Substitutions in an antibody Fv against a Runella YciI family protein

The site on this YciI family protein from Runella posed a problem of mixed chemistry. Its helices, strands and loops placed charged and polar side chains among small nonpolar ones, so a binder had to cover surface while accommodating groups otherwise solvated by water. All structures and effects described here were model predictions, and none was tested experimentally.

Target sequence: MLYVIHAYDYTDAEALERRMTARPHHLEGAKTLKENGNFVMGGALLDPEGKMIGSMMVVDFDTEDQMNQWLHNDPYVTGKVWERIDAKPFRKADV

Starting Fv: VH: EVQLVESGGGLVQPGGSLRLSCAASGFTLSNYPMSWVRQAPGKGLEWVSVILFSGNTYYADSVKGRFTISRHNSKNTLYLQMNSLRAEDTAVYYCARLLIVSSVWGQGTTVTVSS VL: DIVMTQSPSFLSASVGDRVTITCRASQGVNRFYLAWYQQKPGKAPKLLIYAATRLKSGVPSRFSGSGSGTEFTLTISSLQPEDFATYYCQQEDKQFRTTFGQGTKLEIK

Folding the sequences together gives this model.
């Protein structure tokens, strides 16, 4: 099952610093997801000035429980980068 | 298969020092925030300290300046150095990986501060 | 620090009862980083509920969580003998500080 994740960062004065600190660990985790066949795509959401304000990811897990085990252990969660997270089951359009 | 095992607890006089250890197996400790949580006899849980995957450390006000959290990556071991111990530090000390969805706790090690 | 206050501190109940435990925060907390734990005597705490409402895998469905802002609730829909324990709420803030509620001891009537 594919899941689409939309996550938005905290907006306090230290929020971007927390993101930059966690980012190398988050990217390392994404590499592990890819090696295990769980990663489809992902990246930073930007404001009009190009500042990172959130993340989008598409991941593939057999169960919602497995997806949540990964999601809530992600360095952007444990490093308090993401304030709000929305995860939905997702189907790619066949085009 | 994921396990945390604390050691180093004991009886110590006020003003003394003690170092707690927590050996991790089944996961790489430095990839996660790692915490110490204590529980005084008959009391609730009290967070003591955390070390982040980045190496940054944070402390409860009650222990700041007296306790130091650290880790040794090649030994996969977490430490708590406790100095200037007081009677109110008497507790069971748990090592924990406090991830929201997959907490892992050790069995605890008992520290008693008494003259 | 954000103070988490549980009510009641003690609860006496019978097998089959519906039990509700409330955790009130001194200021708004992020529900995504709010958890509930169960602890039995001589044992380490066990996670029951994460993200305020999500049941950890393997936890019985009679447990549920709700709430947002400053008030959060743990509910046990039909109390079982193995549920007699102490329950804690926990929050983590963006300064990486964790606070627990003082606990609710649930005893058999």
């Amino acid at each position: 099952m594919l899941y689409v994740i939309h996550a938005y960062d905290y907006t306090d004065a230290e929020a971007l610093e927390r993101r930059m600190t966690a980012r190398p660990h988050h990217l390392e985790g994404a590499k592990t997801l890819k090696e295990n066949g769980n990663f489809v795509m992902g990246g930073a959401l930007l404001d009009p000035e190009g500042k990172m304000i959130g993340s989008m990811m598409v991941v593939d897990f057999d169960t919602e429980d497995q997806m949540n085990q990964w999601l809530h252990n992600d360095p952007y969660v444990t490093g308090k980068v993401w304030e709000r997270i929305d995860a939905k089951p997702f189907r790619k359009a066949d085009v | 298969e994921v396990q945390l095992v604390e050691s180093g607890g004991g009886l110590v006089q006020p003003g003394g020092s003690l170092r707690l250890s927590c050996a991790a197996s089944g996961f790489t400790l430095s990839n996660y925030p790692m915490s110490w949580v204590r529980q005084a006899p008959g009391k609730g849980l009290e967070w003591v300290s955390v070390i982040l995957f980045s190496g940054n450390t944070y402390y409860a006000d009650s222990v700041k300046g007296r306790f130091t959290i650290s880790r040794h990556n090649s030994k996969n071991t977490l430490y708590l150095q406790m100095n200037s111990l007081r009677a109110e530090d008497t507790a069971v000390y748990y090592c924990a990986r406090l991830l929201i969805v997959s907490s892992v706790w050790g069995q605890g090690t008992t520290v008693t501060v008494s003259s | 620090d954000i103070v988490m206050t549980q009510s009641p501190s003690f609860l006496s109940a019978s097998v089959g009862d519906r039990v509700t435990i409330t955790c009130r925060a001194s200021q708004g907390v992020n529900r995504f980083y709010l958890a509930w734990y169960q602890q039995k005597p001589g044992k380490a705490p066990k996670l029951l509920i994460y993200a305020a409402t999500r049941l950890k895998s393997g936890v019985p469905s009679r447990f549920s969580g709700s709430g947002s802002g400053t008030e959060f609730t743990l509910t046990i829909s039909s109390l079982q003998p193995e549920d007699f324990a102490t329950y804690y709420c926990q929050q983590e803030d963006k300064q990486f500080r964790t606070t627990f509620g003082q606990g609710t001891k649930l005893e058999i009537k």

HC and LC denote the binder's heavy and light chains, each numbered sequentially; residues without a prefix belong to the target. Each variant was compared with the parent sequence, the best design up to that point.

Trial 1. HC Ser102→Asn altered a CDR-H3 residue that only grazed Gln69 and Asn73. With this substitution, the modelled complex seemed just as tightly bound. Asparagine made the same marginal contacts, suggesting that neither polar side chain contributed much. The parent sequence was retained.

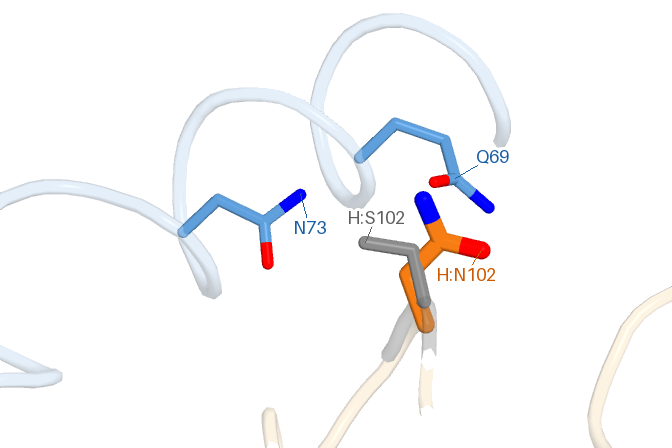
HC Ser102→Asn beside Gln69 and Asn73, with the old side chain gray, the new one orange and target residues blue. These views use one predicted model apiece and draw its polar contacts as dashes; only those that persist from model to model count as bonds in the text.

Trial 2. LC Tyr33→His replaced a CDR-L1 residue that packed against Tyr10, Val77 and Lys80 and hydrogen-bonded to the Trp82 backbone. The variant was predicted to be a stronger binder and became the parent sequence. Histidine kept only the Val77 and Lys80 contacts. LC Phe32 exchanged His72 and Val77 for Arg84, while LC Lys94 reached Lys80. The smaller ring may have let the neighboring loops settle better, although the contacts alone did not explain the gain.

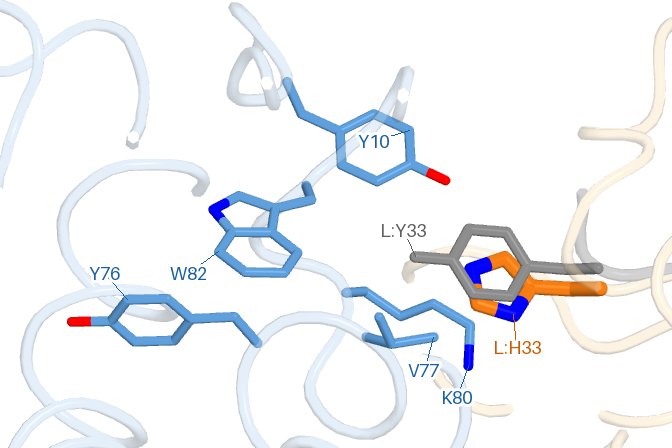
LC Tyr33→His with Tyr10, Tyr76, Val77, Lys80 and Trp82.

Trial 3. HC Pro33→Asn changed a CDR-H1 residue that rested against Thr78. In this variant, the computed interaction was strengthened, and the substitution was carried forward alongside LC His33. Asparagine formed a hydrogen bond to the Thr78 backbone, which proline, lacking a donor, could not make. This bond probably outweighed the loss of packing between HC Leu99 and Thr78 and between HC Val101 and His72.

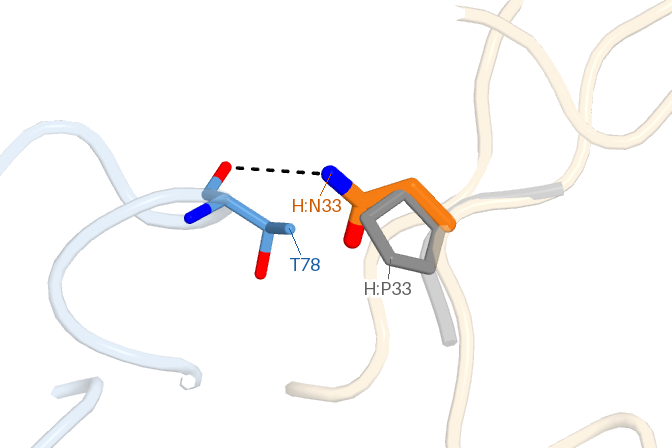
HC Pro33→Asn beside Thr78.

Trial 4. HC Phe53→Gln replaced a CDR-H2 ring that lay across Ala22, His25, Pro75, Thr78 and Gly79. Against the target, the variant was predicted to perform worse than the parent sequence, and it was discarded. Glutamine touched only His25, with which it formed a hydrogen bond. That bond apparently could not replace broad coverage of a patch whose small residues suited a flat, nonpolar ring.

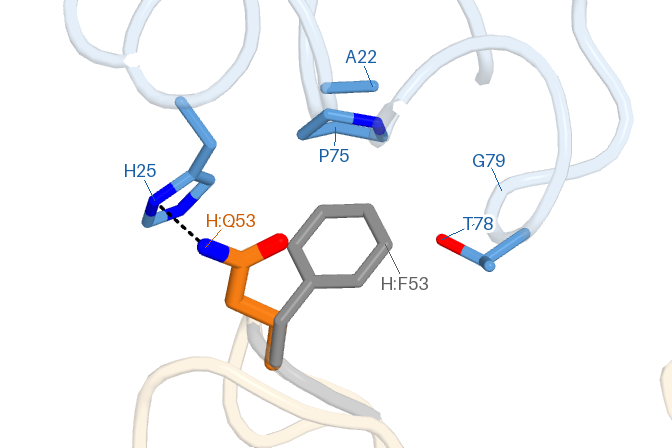
HC Phe53→Gln with Ala22, His25, Pro75, Thr78 and Gly79.

Trial 5. HC Val101→Asp introduced a charge in CDR-H3, where valine packed against Gln69. For this binder, the substitution was binding-neutral in the model and was not adopted. Aspartate instead lay against His72 and hydrogen-bonded to it. The new bond may have just offset the lost packing and the cost of removing water from a carboxylate.

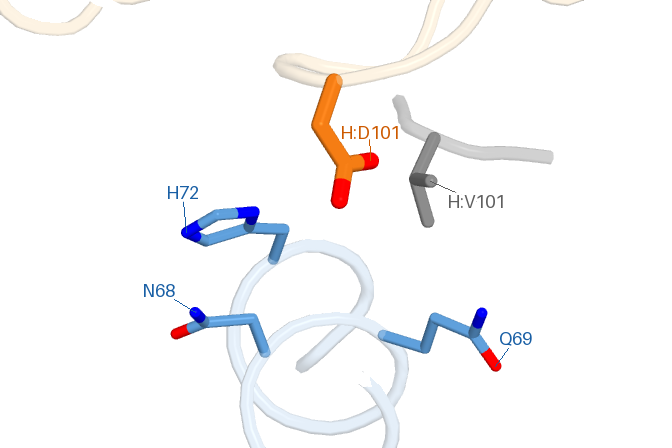
HC Val101→Asp near Asn68, Gln69 and His72.

Trial 6. LC Arg54→Tyr replaced a CDR-L2 residue that formed a salt bridge with Glu64 and both packed against and hydrogen-bonded to Asn68. The predicted complex seemed about as tightly bound, and the parent sequence stood. Tyrosine merely brushed Asn68 and His72. The arginine's interactions therefore appeared to add little net stability, perhaps because water competed for them.

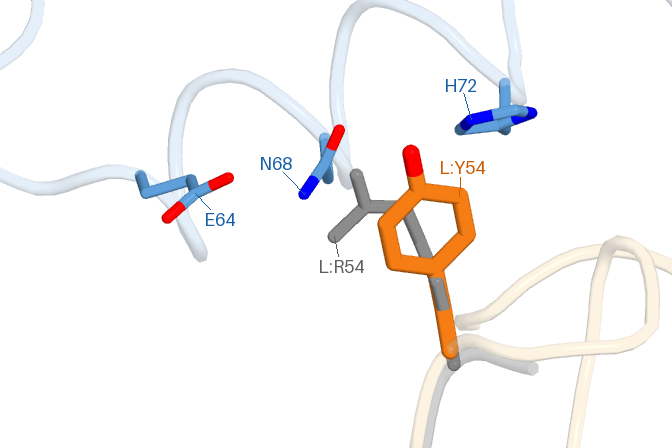
LC Arg54→Tyr near Glu64, Asn68 and His72.

Trial 7. LC Phe32→Gln changed a CDR-L1 residue packed against His72 and Ile85. The variant was a weaker predicted binder than the parent sequence and was dropped. Glutamine made only glancing contact with Glu83, Arg84 and Ile85. HC Ile100 and HC Val101 reached His72, and LC His33 hydrogen-bonded to Lys80, but packing was lost between LC His33 and Val77, LC Tyr50 and His72, and LC Arg54 and Asn68. The ring thus seemed both to cover nonpolar surface and to support neighboring contacts.

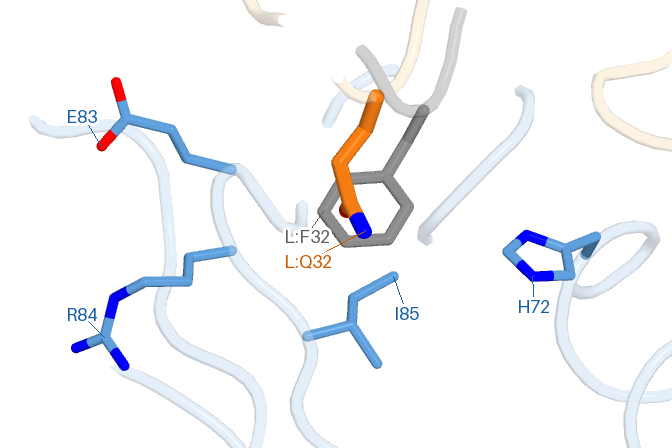
LC Phe32→Gln with His72, Glu83, Arg84 and Ile85.

Trial 8. HC Ser54→Val altered a CDR-H2 residue in slight contact with Thr21 and His25. In this variant, the modelled interaction was weakened, so serine was kept. Valine packed against Thr21, while LC Lys94 lost contact with Arg18. A branched side chain may have nudged the binder away from that helix, though the contacts did not establish a cause.

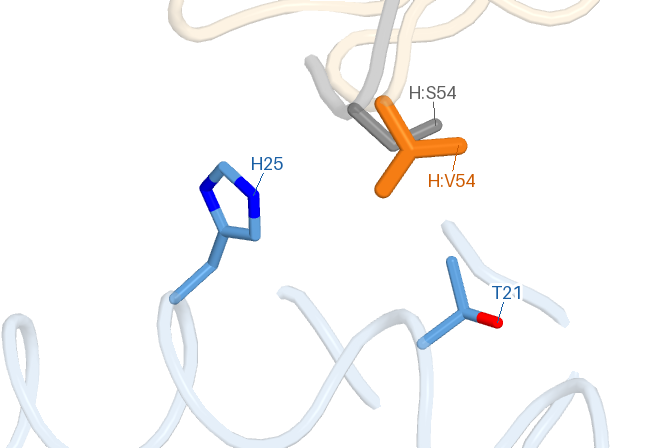
HC Ser54→Val near Thr21 and His25.

Trial 9. LC Glu92→Arg reversed the charge of a CDR-L3 residue that packed against Lys80 and formed a salt bridge with it. The variant was predicted to perform far worse than the parent sequence and was rejected. It could not be placed reliably on the target, so its contacts remained unknown. Replacing the lysine's counterion with a longer, positive side chain plausibly caused both repulsion and crowding.

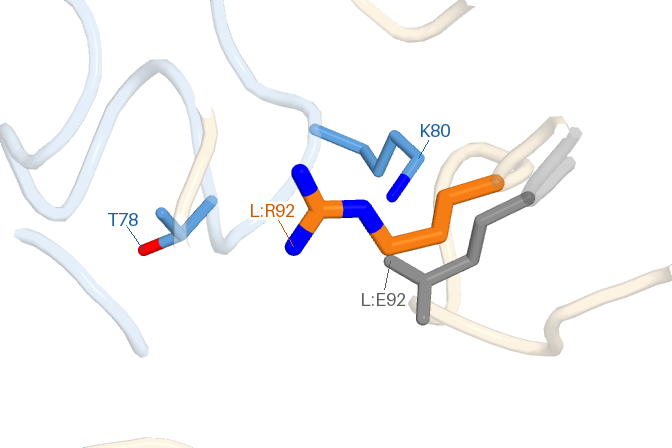
LC Glu92→Arg near Thr78 and Lys80, with the variant superimposed on the earlier design's pose.

Trial 10. LC Phe96→Leu replaced a CDR-L3 ring in contact with Arg18, Gly79 and Lys80. The substitution hindered binding in the model and was not kept. Leucine retained only Lys80, and LC Lys94 also lost Arg18. Hydrophobicity alone seemed insufficient, probably because a flat ring could lie close to glycine and reach the arginine.

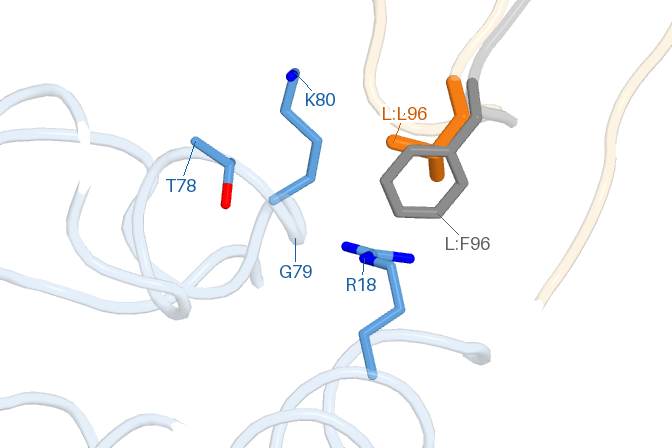
LC Phe96→Leu with Arg18, Thr78, Gly79 and Lys80.

Trial 11. LC His33→Trp enlarged the CDR-L1 ring that packed against Val77 and Lys80. With tryptophan, the computed complex seemed more loosely bound, and histidine was retained. Tryptophan kept both contacts and added Thr78, while HC Val101 regained His72. Extra contact therefore did not explain the result. Since histidine had also outperformed tyrosine, the position appeared to favor a compact ring.

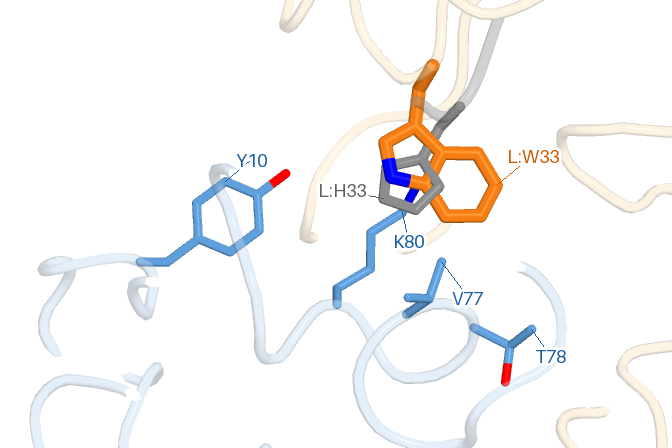
LC His33→Trp with Tyr10, Val77, Thr78 and Lys80.

Trial 12. LC Phe32→Tyr added a hydroxyl to the ring lying against His72 and Ile85. The variant was essentially no different from the parent sequence in predicted binding and was not adopted. Tyrosine kept both contacts, reached Arg84 and hydrogen-bonded to the Ile85 backbone; LC Ala51 also met His72. Together with the glutamine result, this suggested that the ring supplied the useful interaction and the hydroxyl added little.

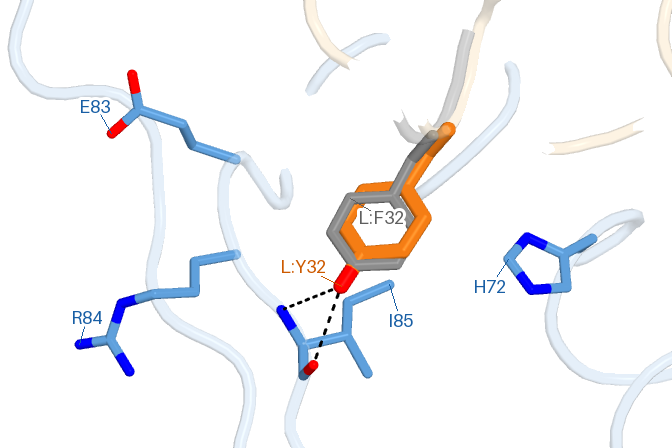
LC Phe32→Tyr with His72, Glu83, Arg84 and Ile85.

Trial 13. HC Asn56→Gly removed a CDR-H2 side chain that skimmed Thr21. In this variant, the predicted interaction was preserved, and the parent sequence remained unchanged. Glycine made no persistent target contact, implying that the asparagine side chain was dispensable.

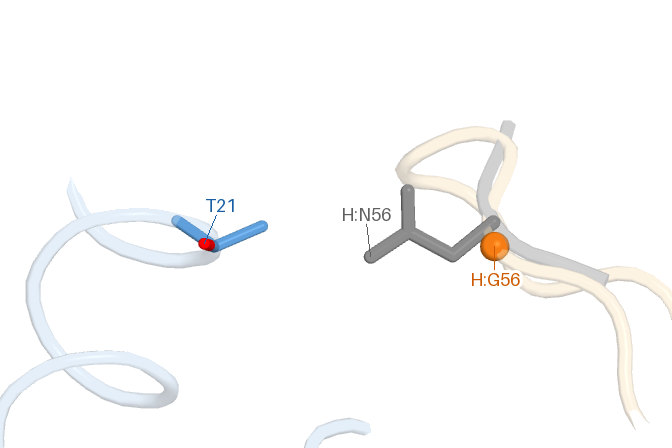
HC Asn56→Gly near Thr21.

Trial 14. LC Tyr50→Thr shortened a framework residue that packed against His72. The variant was expected to perform worse than the parent sequence and was set aside. Threonine had no lasting contact with the target. HC Ile100 and HC Val101 reached His72 and LC His33 hydrogen-bonded to Lys80, but LC His33 lost Val77 and LC Arg54 lost its salt bridge to Glu64. As in trial 7, aliphatic contacts with His72 apparently could not make up for a missing aromatic ring.

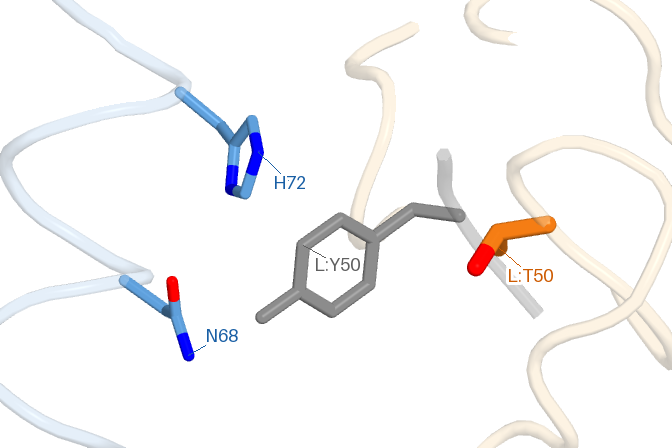
LC Tyr50→Thr near Asn68 and His72.

Trial 15. HC Asn56→Tyr placed a large ring at the CDR-H2 position that had lightly touched Thr21. The substitution was predicted to hinder binding and was not carried forward. The binder shifted on the target, with tyrosine hydrogen-bonding to Asp65 and Gln69 and packing against Gln69 and His72. Packing was lost between LC His33 and Val77, LC Tyr50 and His72, and LC Arg54 and Asn68. Because glycine had been tolerated, the penalty probably arose from the added bulk and the altered pose.

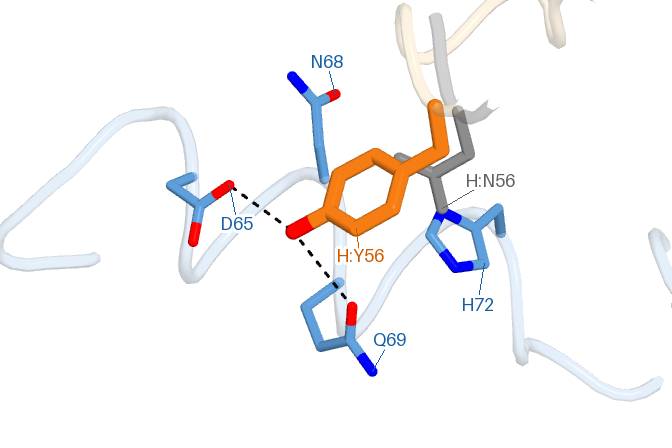
HC Asn56→Tyr with Asp65, Asn68, Gln69 and His72, with the previous binder superimposed on the new pose.

The best design overall carried LC Tyr33→His and HC Pro33→Asn. Its predicted binding was far better than that of the starting Fv, and its interface was modelled with confidence.

Final Fv: VH: EVQLVESGGGLVQPGGSLRLSCAASGFTLSNYNMSWVRQAPGKGLEWVSVILFSGNTYYADSVKGRFTISRHNSKNTLYLQMNSLRAEDTAVYYCARLLIVSSVWGQGTTVTVSS VL: DIVMTQSPSFLSASVGDRVTITCRASQGVNRFHLAWYQQKPGKAPKLLIYAATRLKSGVPSRFSGSGSGTEFTLTISSLQPEDFATYYCQQEDKQFRTTFGQGTKLEIK

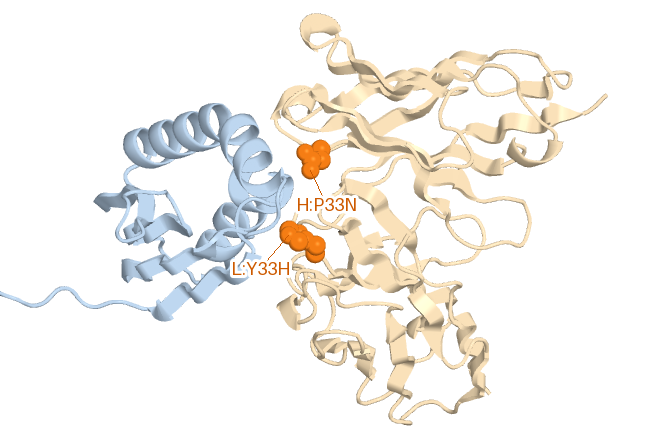
The final complex, with the target pale blue, the binder pale orange and side chains differing from the start shown as orange spheres.

For this target, the predictions favored aromatic coverage: HC Phe53 over the patch around His25 and Pro75, LC Phe96 against Arg18, Gly79 and Lys80, phenylalanine or tyrosine at LC position 32 against His72 and Ile85, and LC Tyr50 beside His72. They also favored acidic LC Glu92 opposite Lys80, a compact histidine at LC position 33, and an asparagine at HC position 33 to hydrogen-bond to the Thr78 backbone. HC positions 101 and 102 and LC position 54 tolerated the replacements tried. The models argued against exchanging the main rings for smaller nonaromatic side chains, adding bulk at LC position 33 or HC positions 54 and 56, and, most strongly, placing arginine opposite Lys80.